Changing the interface of an antibody against a MoaF-like protein

The starting design was an antibody Fv modeled against a MoaF-like domain-containing protein from an Acidobacteriota bacterium, where it lay across a set of strands and their adjoining loops. All structures and binding effects described here were computed, and none was tested by experiment.

Target sequence: MNSVQEAQRMNPLSGKTIRWRFVDDPIGGSYEHSFNEDGSVTWRITEGQYKGATATEKSYAGVKVNDRTWAVSYLGAAGHTLTVVLNLDDGRAVGFASNDKSWYALSGTFEVFN

Starting design: VH: QVQLVQSGAEVKKPGASVKVSCKASGFTFTNNLIHWVRQAPGQRLEWMGWISLKSDVTIYDAKFQGRVTITRDTSASTAYMELSSLRSEDTAVYYCARRLLGLDALDVWGQGTLVTVSS VL: DIVMTQSPDSLAVSLGERATINCKSSQSPNGYLNIGNDPAWYQQKPGQPPKLLIYWTSTRFSGVPDRFSGSGSGTDFTLTISSLQAEDVAVYYCKQGTVFPTFGGGTKVEIK

Predicted structure:
């Protein structure tokens, strides 16, 4: 068992769904992510021109920063990497979306659901 | 030589379905996405969706959600696009196009498949 | 909604002169699922599929003549043909978006 698999086992987001809102996101501004217990992640667009679009990516990683702060990351099928740091105290989310050429800083808010 | 070859032209009645094939040669099939893009006569290019040939993940434009199905057969190096509940507005040339992972551009295009929907 | 607007809709240019085509996105395309103000440009001649000319804003695709160049940043991008040739008569499209690509409406280039 490697350190990534260990971190995912301790991940409090496993089995949970997060709603995220990112500032100035042109695709919809609001997303749901379900962190499935099998280690996959399902994203869904909940607002905007692509509302209802969804996909399940094969795996994600969760890493504890401290008791109140967690990072999650995954490689999307389009060849992009999404990494977001979640502050459980204030509901802030910050992170990056990136590909081979470019990156884009993200900020916004989130809520955790069952 | 890197190539995408599509199935031939189709004539369909409203309410029918069409399935267009896109056969790849000259590259490693599974390291790519295949996009489907259509163009009605005299109109702009319209993106319909893509499939990851490695993971089978599919994404569709909201306009086609519920009517389009994109699939692949890795052993035949072939992608497919099926569009159901056809209407006259679906008359178009349908293209498949490759996106090499990491490129973020459609570098290889099929020759196009004309689908005509008329009563 | 993200809309890619090309201007002009059509353009007539004398042989050997410069043709300039603009593409503007209605807002920055960058977001959680789409990365990059890094449009691609395509050339389409009648009865043919589009061909890739430029990707990542300014990178010329293999085999594309050096008279084609791309530039721009933010929401505003340009394709330039520095010395128009007869074989350049075509419709030109811009496209952006990683997960949800969006094409511009096209610009028809003709000989004046």
């Amino acid at each position: 068992m490697n350190s990534v698999q260990e971190a995912q086992r301790m991940n409090p987001l496993s089995g949970k769904t997060i709603r995220w809102r990112f500032v100035d996101d042109p695709i919809g501004g609001s997303y749901e992510h379900s962190f499935n217990e099998d280690g996959s992640v399902t994203w869904r667009i909940t607002e905007g021109q692509y509302k209802g679009a969804t996909a399940t990516e094969k795996s994600y990683a969760g890493v504890k920063v401290n008791d109140r702060t967690w990072a999650v990351s995954y490689l999307g099928a389009a060849g992009h990497t999404l990494t977001v740091v979640l502050n459980l105290d204030d509901g802030r989310a910050v992170g990056f979306a990136s590909n081979d050429k470019s990156w884009y800083a993200l900020s916004g808010t989130f809520e955790v659901f069952n | 030589q890197v190539q995408l070859v599509q199935s031939g032209a189709e004539v369909k009645k409203p309410g029918a379905s069409v399935k267009v094939s896109c056969k790849a040669s000259g590259f490693t099939f599974t390291n790519n996405l295949i996009h489907w893009v259509r163009q009605a006569p005299g109109q702009r290019l319209e993106w319909m969706g893509w499939i990851s040939l490695k993971s089978d993940v599919t994404i569709y434009d909201a306009k086609f959600q519920g009517r389009v199905t994109i699939t692949r057969d890795t052993s035949a190096s072939t992608a497919y696009m099926e569009l159901s509940s056809l209407r006259s507005e679906d008359t178009a040339v349908y293209y498949c196009a490759r996106r090499l992972l990491g490129l973020d551009a459609l570098d290889v295009w099929g020759q196009g498949t004309l689908v005509t929907v008329s009563s | 909604d993200i809309v890619m607007t090309q201007s002009p809709d059509s353009l007539a240019v004398s042989l050997g002169e410069r043709a300039t085509i603009n593409c503007k996105s209605s807002q920055s395309p960058n977001g959680y699922l789409n990365i990059g103000n890094d449009p691609a440009w395509y050339q389409q001649k009648p009865g043919q599929p589009p061909k890739l000319l430029i990707y990542w804003t300014s990178t010329r695709f293999s085999g594309v003549p050096d008279r084609f160049s791309g530039s721009g940043s933010g929401t505003d991008f340009t394709l330039t043909i520095s010395s128009l040739q007869a074989e350049d008569v075509a419709v030109y499209y811009c496209k952006q978006g990683t997960v949800f690509p969006t094409f511009g409406g096209g610009t028809k280039v003709e000989i004046k």

Numbering is sequential along each chain and follows no antibody scheme. Antibody residues are marked VH or VL.

CDR-L1 reached across the target's strands. VL Tyr32 hydrogen-bonded to target His33 and Tyr74, VL Leu33 lay against target Tyr31, Trp43 and Ile45, and VL Ile35 sat by target His80. From CDR-L3, VL Phe100 covered a nonpolar patch around target Tyr50, while CDR-H2 and CDR-H3 gathered around target Ala77 and Ala78. Each mutant was made from the best design so far, the incumbent, and compared with it.

The first mutant changed VH serine 55, which rested against target Lys58, to glycine. Predicted affinity following this substitution turned out lower. The glycine made no steady contact, and VL Tyr32 lost its packing against target Tyr74. The small serine side chain probably helped to seat CDR-H2.

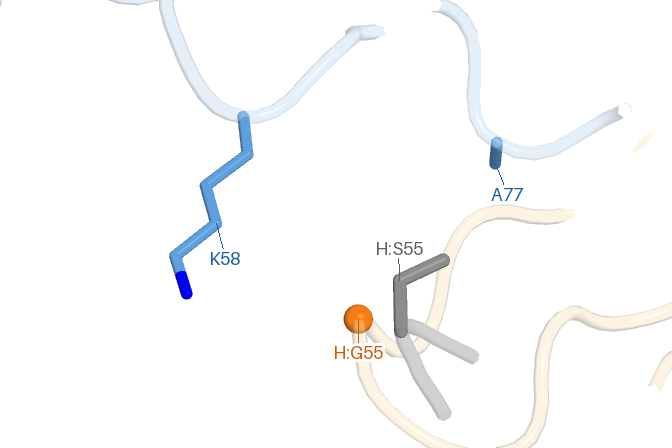
VH serine 55 to glycine near target Lys58 and Ala77, with the old side chain in gray, the new residue in orange and target residues in blue. Throughout, dashed lines are the polar contacts of just the one model drawn; a bond that most other predictions lack is treated as absent in the text.

The next mutant combined VH serine 52 to methionine, VH arginine 99 to valine, VL isoleucine 35 to tyrosine and VL glycine 36 to histidine. The serine and glycine had grazed target Ala77 and Ser102, respectively. The arginine had hydrogen-bonded to the backbone of target Ala78, and the isoleucine had nestled among target His80, Ala97, Ser98, Asn99 and Ser102. This variant was dropped, as it was predicted to bind far worse. No reliable pose emerged. Added bulk or the missing hydrogen bond could have been responsible, but the effects could not be separated.

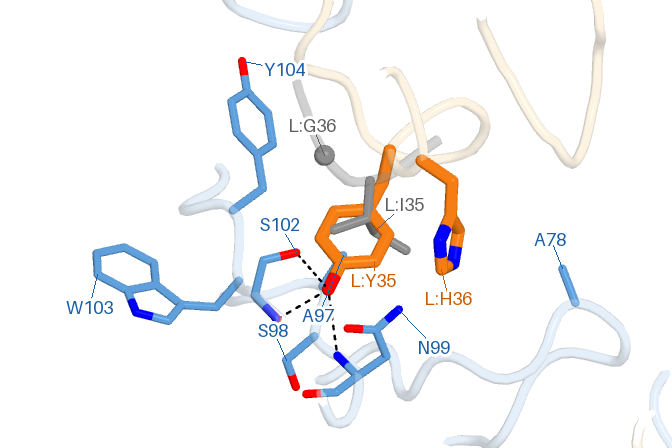
VL isoleucine 35 to tyrosine and glycine 36 to histidine, near target Ala97, Ser98, Asn99 and Ser102.

Another mutant joined VH alanine 105 to glycine with VL proline 29 to methionine, VL asparagine 30 to arginine and VL isoleucine 35 to proline. The alanine had made no steady contact, the proline had brushed target Pro26, the asparagine had leaned on target Tyr104, and the isoleucine had occupied the site by target His80. When these were introduced, the modeled complex was tighter, and the mutant became the incumbent. VL Arg30 kept the Tyr104 contact and added a hydrogen bond to the backbone of target Trp103. VL Pro35 kept the isoleucine's partners and also reached Trp103, although VL Asn34 let go of target Ile27. A longer hydrogen-bond donor and a loop stiffened at position 35 may both have helped, but no substitution could be credited alone.

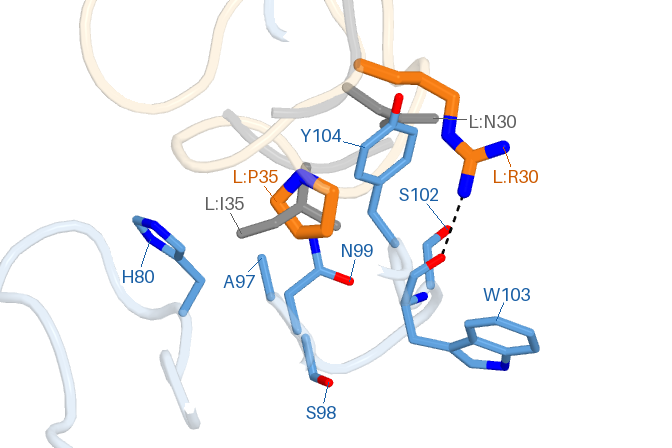
VL isoleucine 35 to proline and asparagine 30 to arginine, near target His80, Trp103 and Tyr104.

On this background, VH serine 52, in slight contact with target Ala77, was changed to phenylalanine. Computed affinity turned out far lower, and the antibody could not be placed with confidence. There may have been too little room for a ring at this point in CDR-H2.

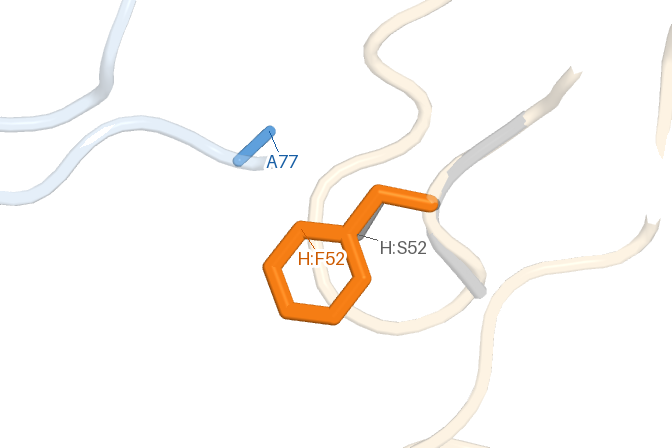
VH serine 52 to phenylalanine beside target Ala77, laid onto the incumbent's pose.

VL aspartate 38, which skimmed target Lys101, was then changed to tyrosine. The variant was expected to bind far worse and was discarded. Without a dependable pose the cause stayed uncertain, though a short acidic side chain plausibly suited the lysine-bearing target loop better than a bulky neutral one.

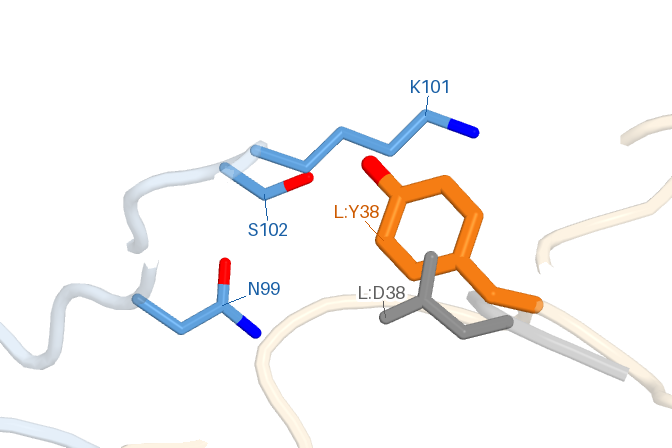
VL aspartate 38 to tyrosine near target Asn99, Lys101 and Ser102, laid onto the incumbent's pose.

The following mutant carried VH serine 52 to threonine, VL serine 28 to glycine, VL threonine 98 to histidine and VL phenylalanine 100 to glutamate. The first three had only grazed target Ala77, Pro26 and Ala78, respectively, whereas the phenylalanine had covered target Ile27, Ile45, Tyr50 and Ala53. With these substitutions, the predicted complex was far weaker and had no trustworthy pose. Burying a carboxylate against nonpolar side chains is costly, which made the glutamate a likely but unproven cause.

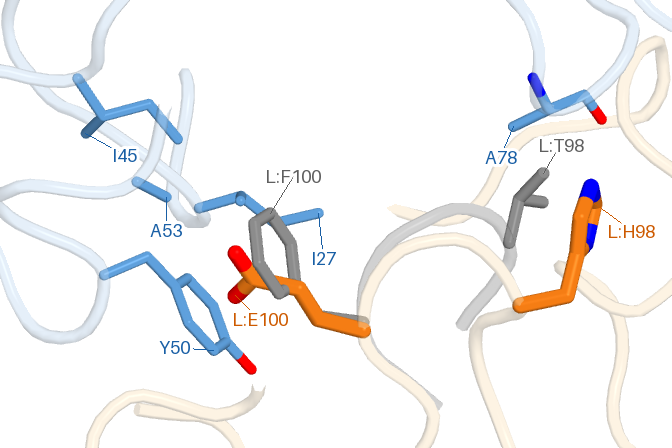
VL phenylalanine 100 to glutamate and threonine 98 to histidine near target Ile45, Tyr50 and Ala78, laid onto the incumbent's pose.

Next, VL proline 35 was changed to valine. Its ring had touched target His80, Ala97, Ser98, Asn99, Ser102 and Trp103. Predicted affinity came out lower. The valine gained target Tyr104 but lost Ser102 and Trp103, and the hydrogen bond from VL Arg30 to Trp103 disappeared. This suggested that proline's constrained backbone helped to position other parts of CDR-L1.

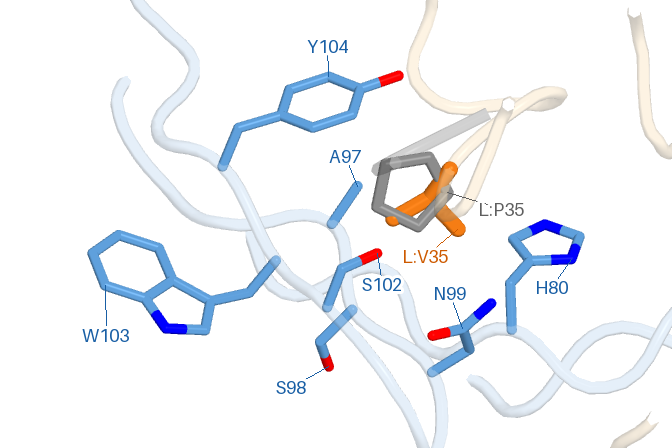
VL proline 35 to valine, with target His80, Ser102, Trp103 and Tyr104.

A mutant confined to VL changed arginine 30 to lysine, leucine 33 to valine, glycine 36 to tyrosine and phenylalanine 100 to tryptophan. On the target, the arginine had held Trp103 and Tyr104, the leucine had met Ile27, Tyr31 and Ile45, the glycine had brushed Ser102, and the phenylalanine had covered the Tyr50 patch. This variant was dropped for far worse predicted binding. Its pose was too uncertain to assign blame. Even similar side chains differ in reach and shape, and the tyrosine added considerable bulk.

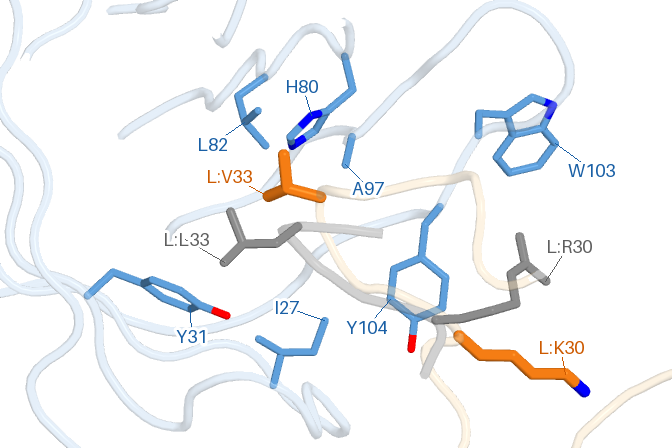
VL leucine 33 to valine and arginine 30 to lysine near target Ile27, Tyr31, Trp103 and Tyr104, laid onto the incumbent's pose.

VL phenylalanine 100 to isoleucine was tried alone, replacing the ring that lay on target Ile27, Ile45, Tyr50 and Ala53. When it was introduced, the modeled complex was far weaker, with no well-defined pose. Hydrophobicity alone was apparently insufficient, and the patch probably needed the reach and flat face of the phenyl ring.

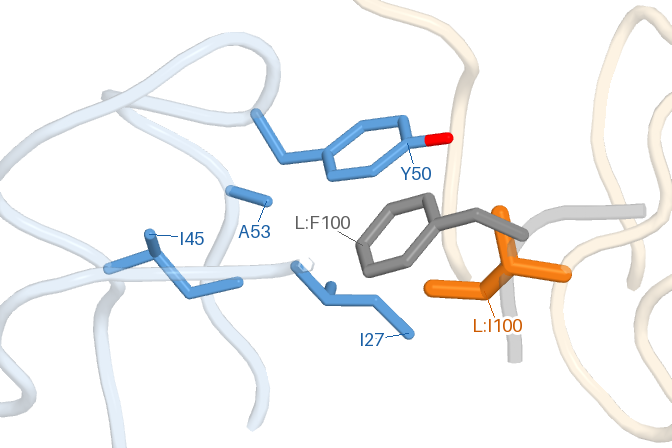
VL phenylalanine 100 to isoleucine among target Ile27, Ile45, Tyr50 and Ala53, laid onto the incumbent's pose.

VH aspartate 56 to glycine and VH valine 57 to threonine were then combined with two reversions, VL methionine 29 to proline and VL arginine 30 to asparagine. The aspartate had lacked a steady partner, the valine had rested on target Ala77, the methionine had skimmed target Pro26 and Ile27, and the arginine had engaged target Trp103 and Tyr104. Computed affinity turned out far lower, and no convincing pose was found. Losing the arginine's hydrogen bond may have contributed, but so may the other changes.

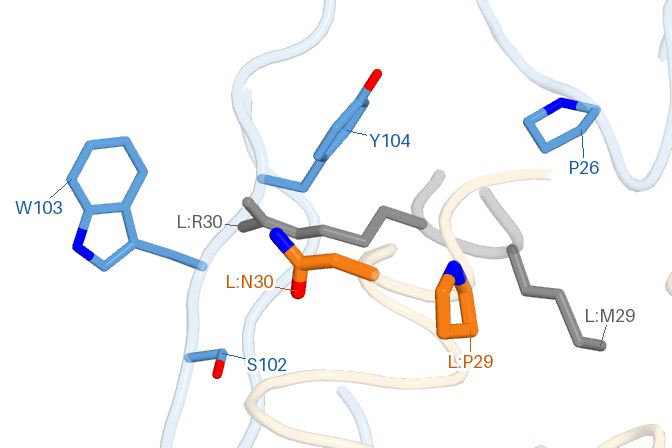
VL arginine 30 to asparagine and methionine 29 to proline near target Pro26, Trp103 and Tyr104, laid onto the incumbent's pose.

Another combination comprised VH serine 52 to phenylalanine, VL arginine 30 to lysine, VL proline 35 to isoleucine and VL phenylalanine 100 to valine. The old residues had sat by target Ala77, Trp103, His80 and Tyr50, respectively. The variant was predicted to bind far worse and was set aside. It gave no reliable contacts to inspect, but VH Phe52 had already been damaging alone, and valine at VL 100 resembled the poorly tolerated isoleucine.

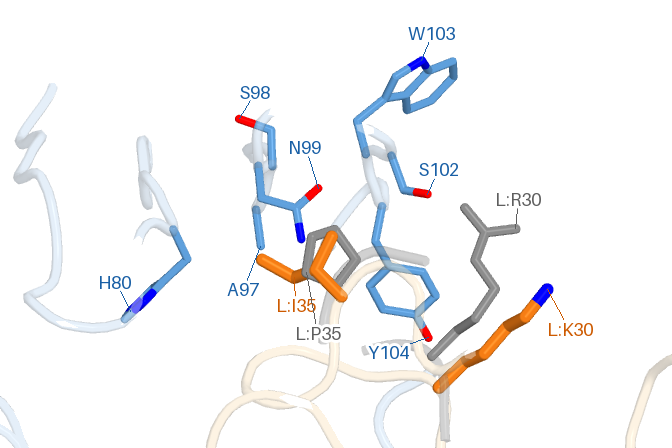
VL proline 35 to isoleucine and arginine 30 to lysine, near target His80, Trp103 and Tyr104.

VL arginine 30, which bonded to the backbone of target Trp103 and lay along Tyr104, was next changed to tyrosine. With this substitution, the predicted complex was far weaker. The antibody shifted, the tyrosine merely grazed target Pro26, and VL Gln27 lost its contact with that proline. A rigid ring seemingly could not stand in for the long, flexible donor.

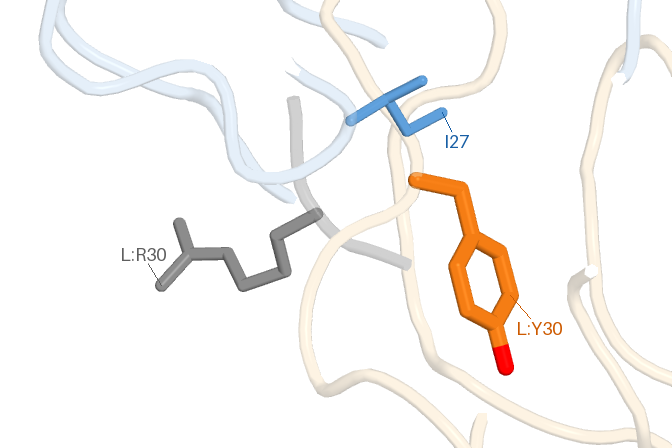
VL arginine 30 to tyrosine near target Ile27, with the incumbent laid onto the mutant's pose.

The same VL arginine 30, with its hold on target Trp103 and Tyr104, was changed to histidine. Predicted affinity turned out lower. The histidine kept the Tyr104 contact but made no bond to Trp103. Elsewhere, VH Leu33 gained target Ala78 and VL Asn34 regained target Ile27, while VL Pro35 lost target Asn99. Retaining Tyr104 may explain why histidine cost less than tyrosine, and both results pointed to the value of the arginine's hydrogen bond.

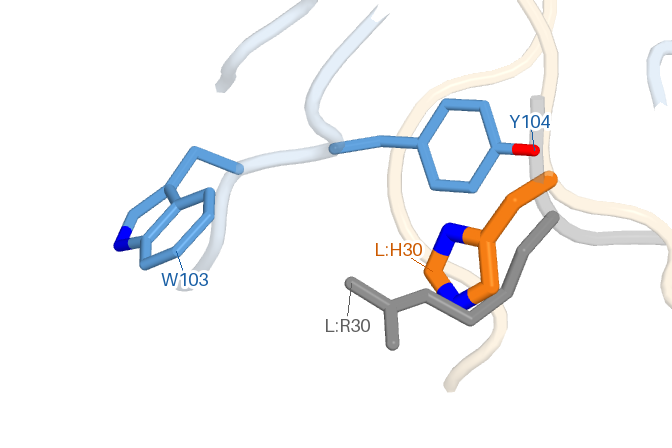
VL arginine 30 to histidine, with target Trp103 and Tyr104.

In CDR-H2, VH lysine 54, in glancing contact with target Lys58, was changed to aspartate. This variant was a keeper, predicted to bind better, and it became the incumbent. The aspartate made no steady contact, although VH Leu101 settled against target Ala78 and Gly79. Direct contacts at position 54 did not explain the gain, but relief of repulsion between the two lysines was a plausible cause.

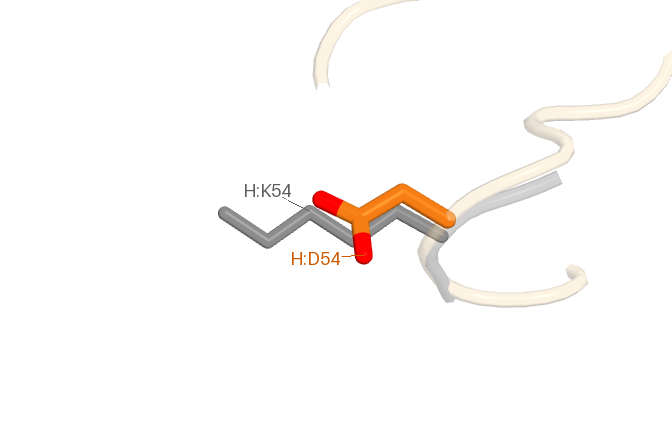
VH lysine 54 to aspartate, with no target residue close enough to be drawn.

In CDR-H3, VH glycine 102, which just reached target Asp100, was changed to phenylalanine. When it was introduced, the modeled complex was weaker. The ring only grazed Asp100, while VL Tyr32 lost a backbone hydrogen bond to target His80 and VL Pro35 lost target Trp103. A nonpolar ring probably offered the carboxylate little in return for the disturbance.

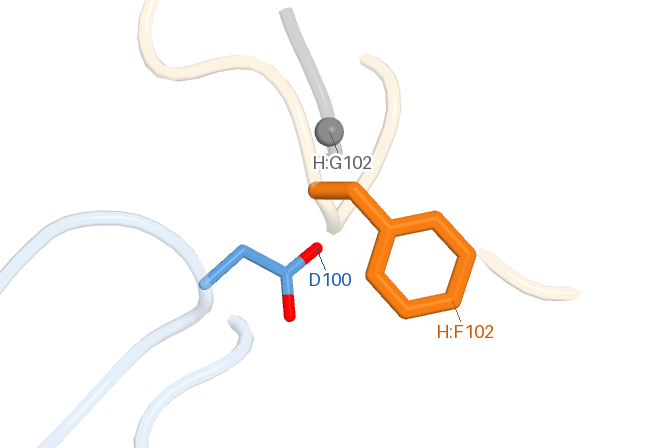
VH glycine 102 to phenylalanine beside target Asp100.

VH glycine 102, at the fringe of target Asp100, was also changed to leucine. Computed affinity came out far lower. The leucine scarcely met Asp100. VH Asp54 formed a salt bridge with target Lys58, but VL Tyr32 lost its contacts with target Trp20 and Leu106 and its backbone bond to His80. Again, a nonpolar group seemed ill suited to an acidic neighbor.

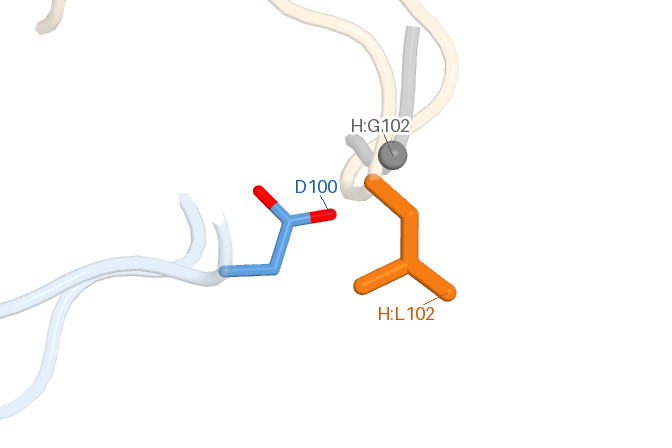
VH glycine 102 to leucine beside target Asp100.

VH glycine 102 to arginine replaced the same slight contact with target Asp100. The variant was predicted to bind better and was kept as the incumbent. The arginine formed a salt bridge with Asp100, and VH Asp54 formed one with target Lys58. VL Asp38 gained a hydrogen bond to target Ser102 and VL Trp56 met target Asp100, although VL Leu33 lost target Trp43. Since arginine is also large, charge explained the results at this position more plausibly than size.

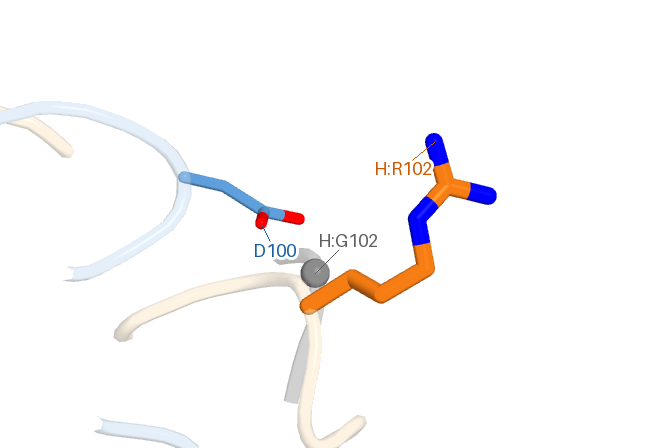
VH glycine 102 to arginine beside target Asp100.

This mutant was the best overall, with a confidently modeled interface and far better predicted binding than the start. In VH it carried lysine 54 to aspartate, glycine 102 to arginine and alanine 105 to glycine. In VL it carried proline 29 to methionine, asparagine 30 to arginine and isoleucine 35 to proline.

Final design: VH: QVQLVQSGAEVKKPGASVKVSCKASGFTFTNNLIHWVRQAPGQRLEWMGWISLDSDVTIYDAKFQGRVTITRDTSASTAYMELSSLRSEDTAVYYCARRLLRLDGLDVWGQGTLVTVSS VL: DIVMTQSPDSLAVSLGERATINCKSSQSMRGYLNPGNDPAWYQQKPGQPPKLLIYWTSTRFSGVPDRFSGSGSGTDFTLTISSLQAEDVAVYYCKQGTVFPTFGGGTKVEIK

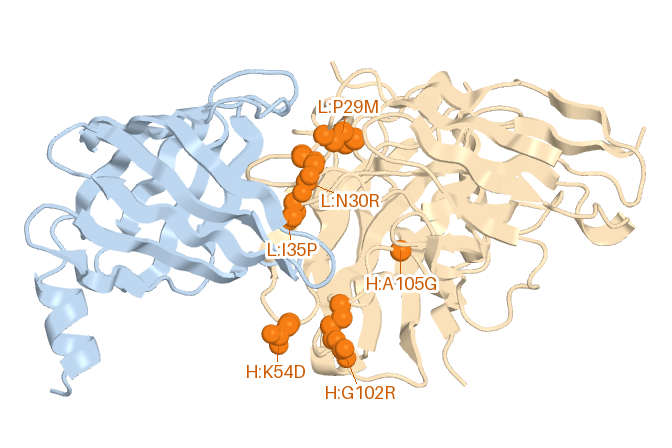
The whole final complex, with the target in pale blue, the antibody in pale orange and side chains that differ from the start as orange spheres.

The predictions favored a binder with a closely fitted VL core. That meant arginine at VL 30 to reach the backbone of target Trp103, proline at VL 35 beside target His80, and phenylalanine at VL 100 over target Ile45, Tyr50 and Ala53. VL Tyr32 and Leu33 supplied aromatic and aliphatic contacts with the strands, although neither was tested alone. Around this core, the predictions favored complementary charges, with aspartate at VH 54 facing target Lys58 and arginine at VH 102 facing target Asp100, along with retention of VL Asp38 and VH Ser55. They argued against bulky rings at VH 52 and VL 38, aromatic replacements at VL 30, valine at VL 35, isoleucine at VL 100, and large nonpolar side chains at VH 102.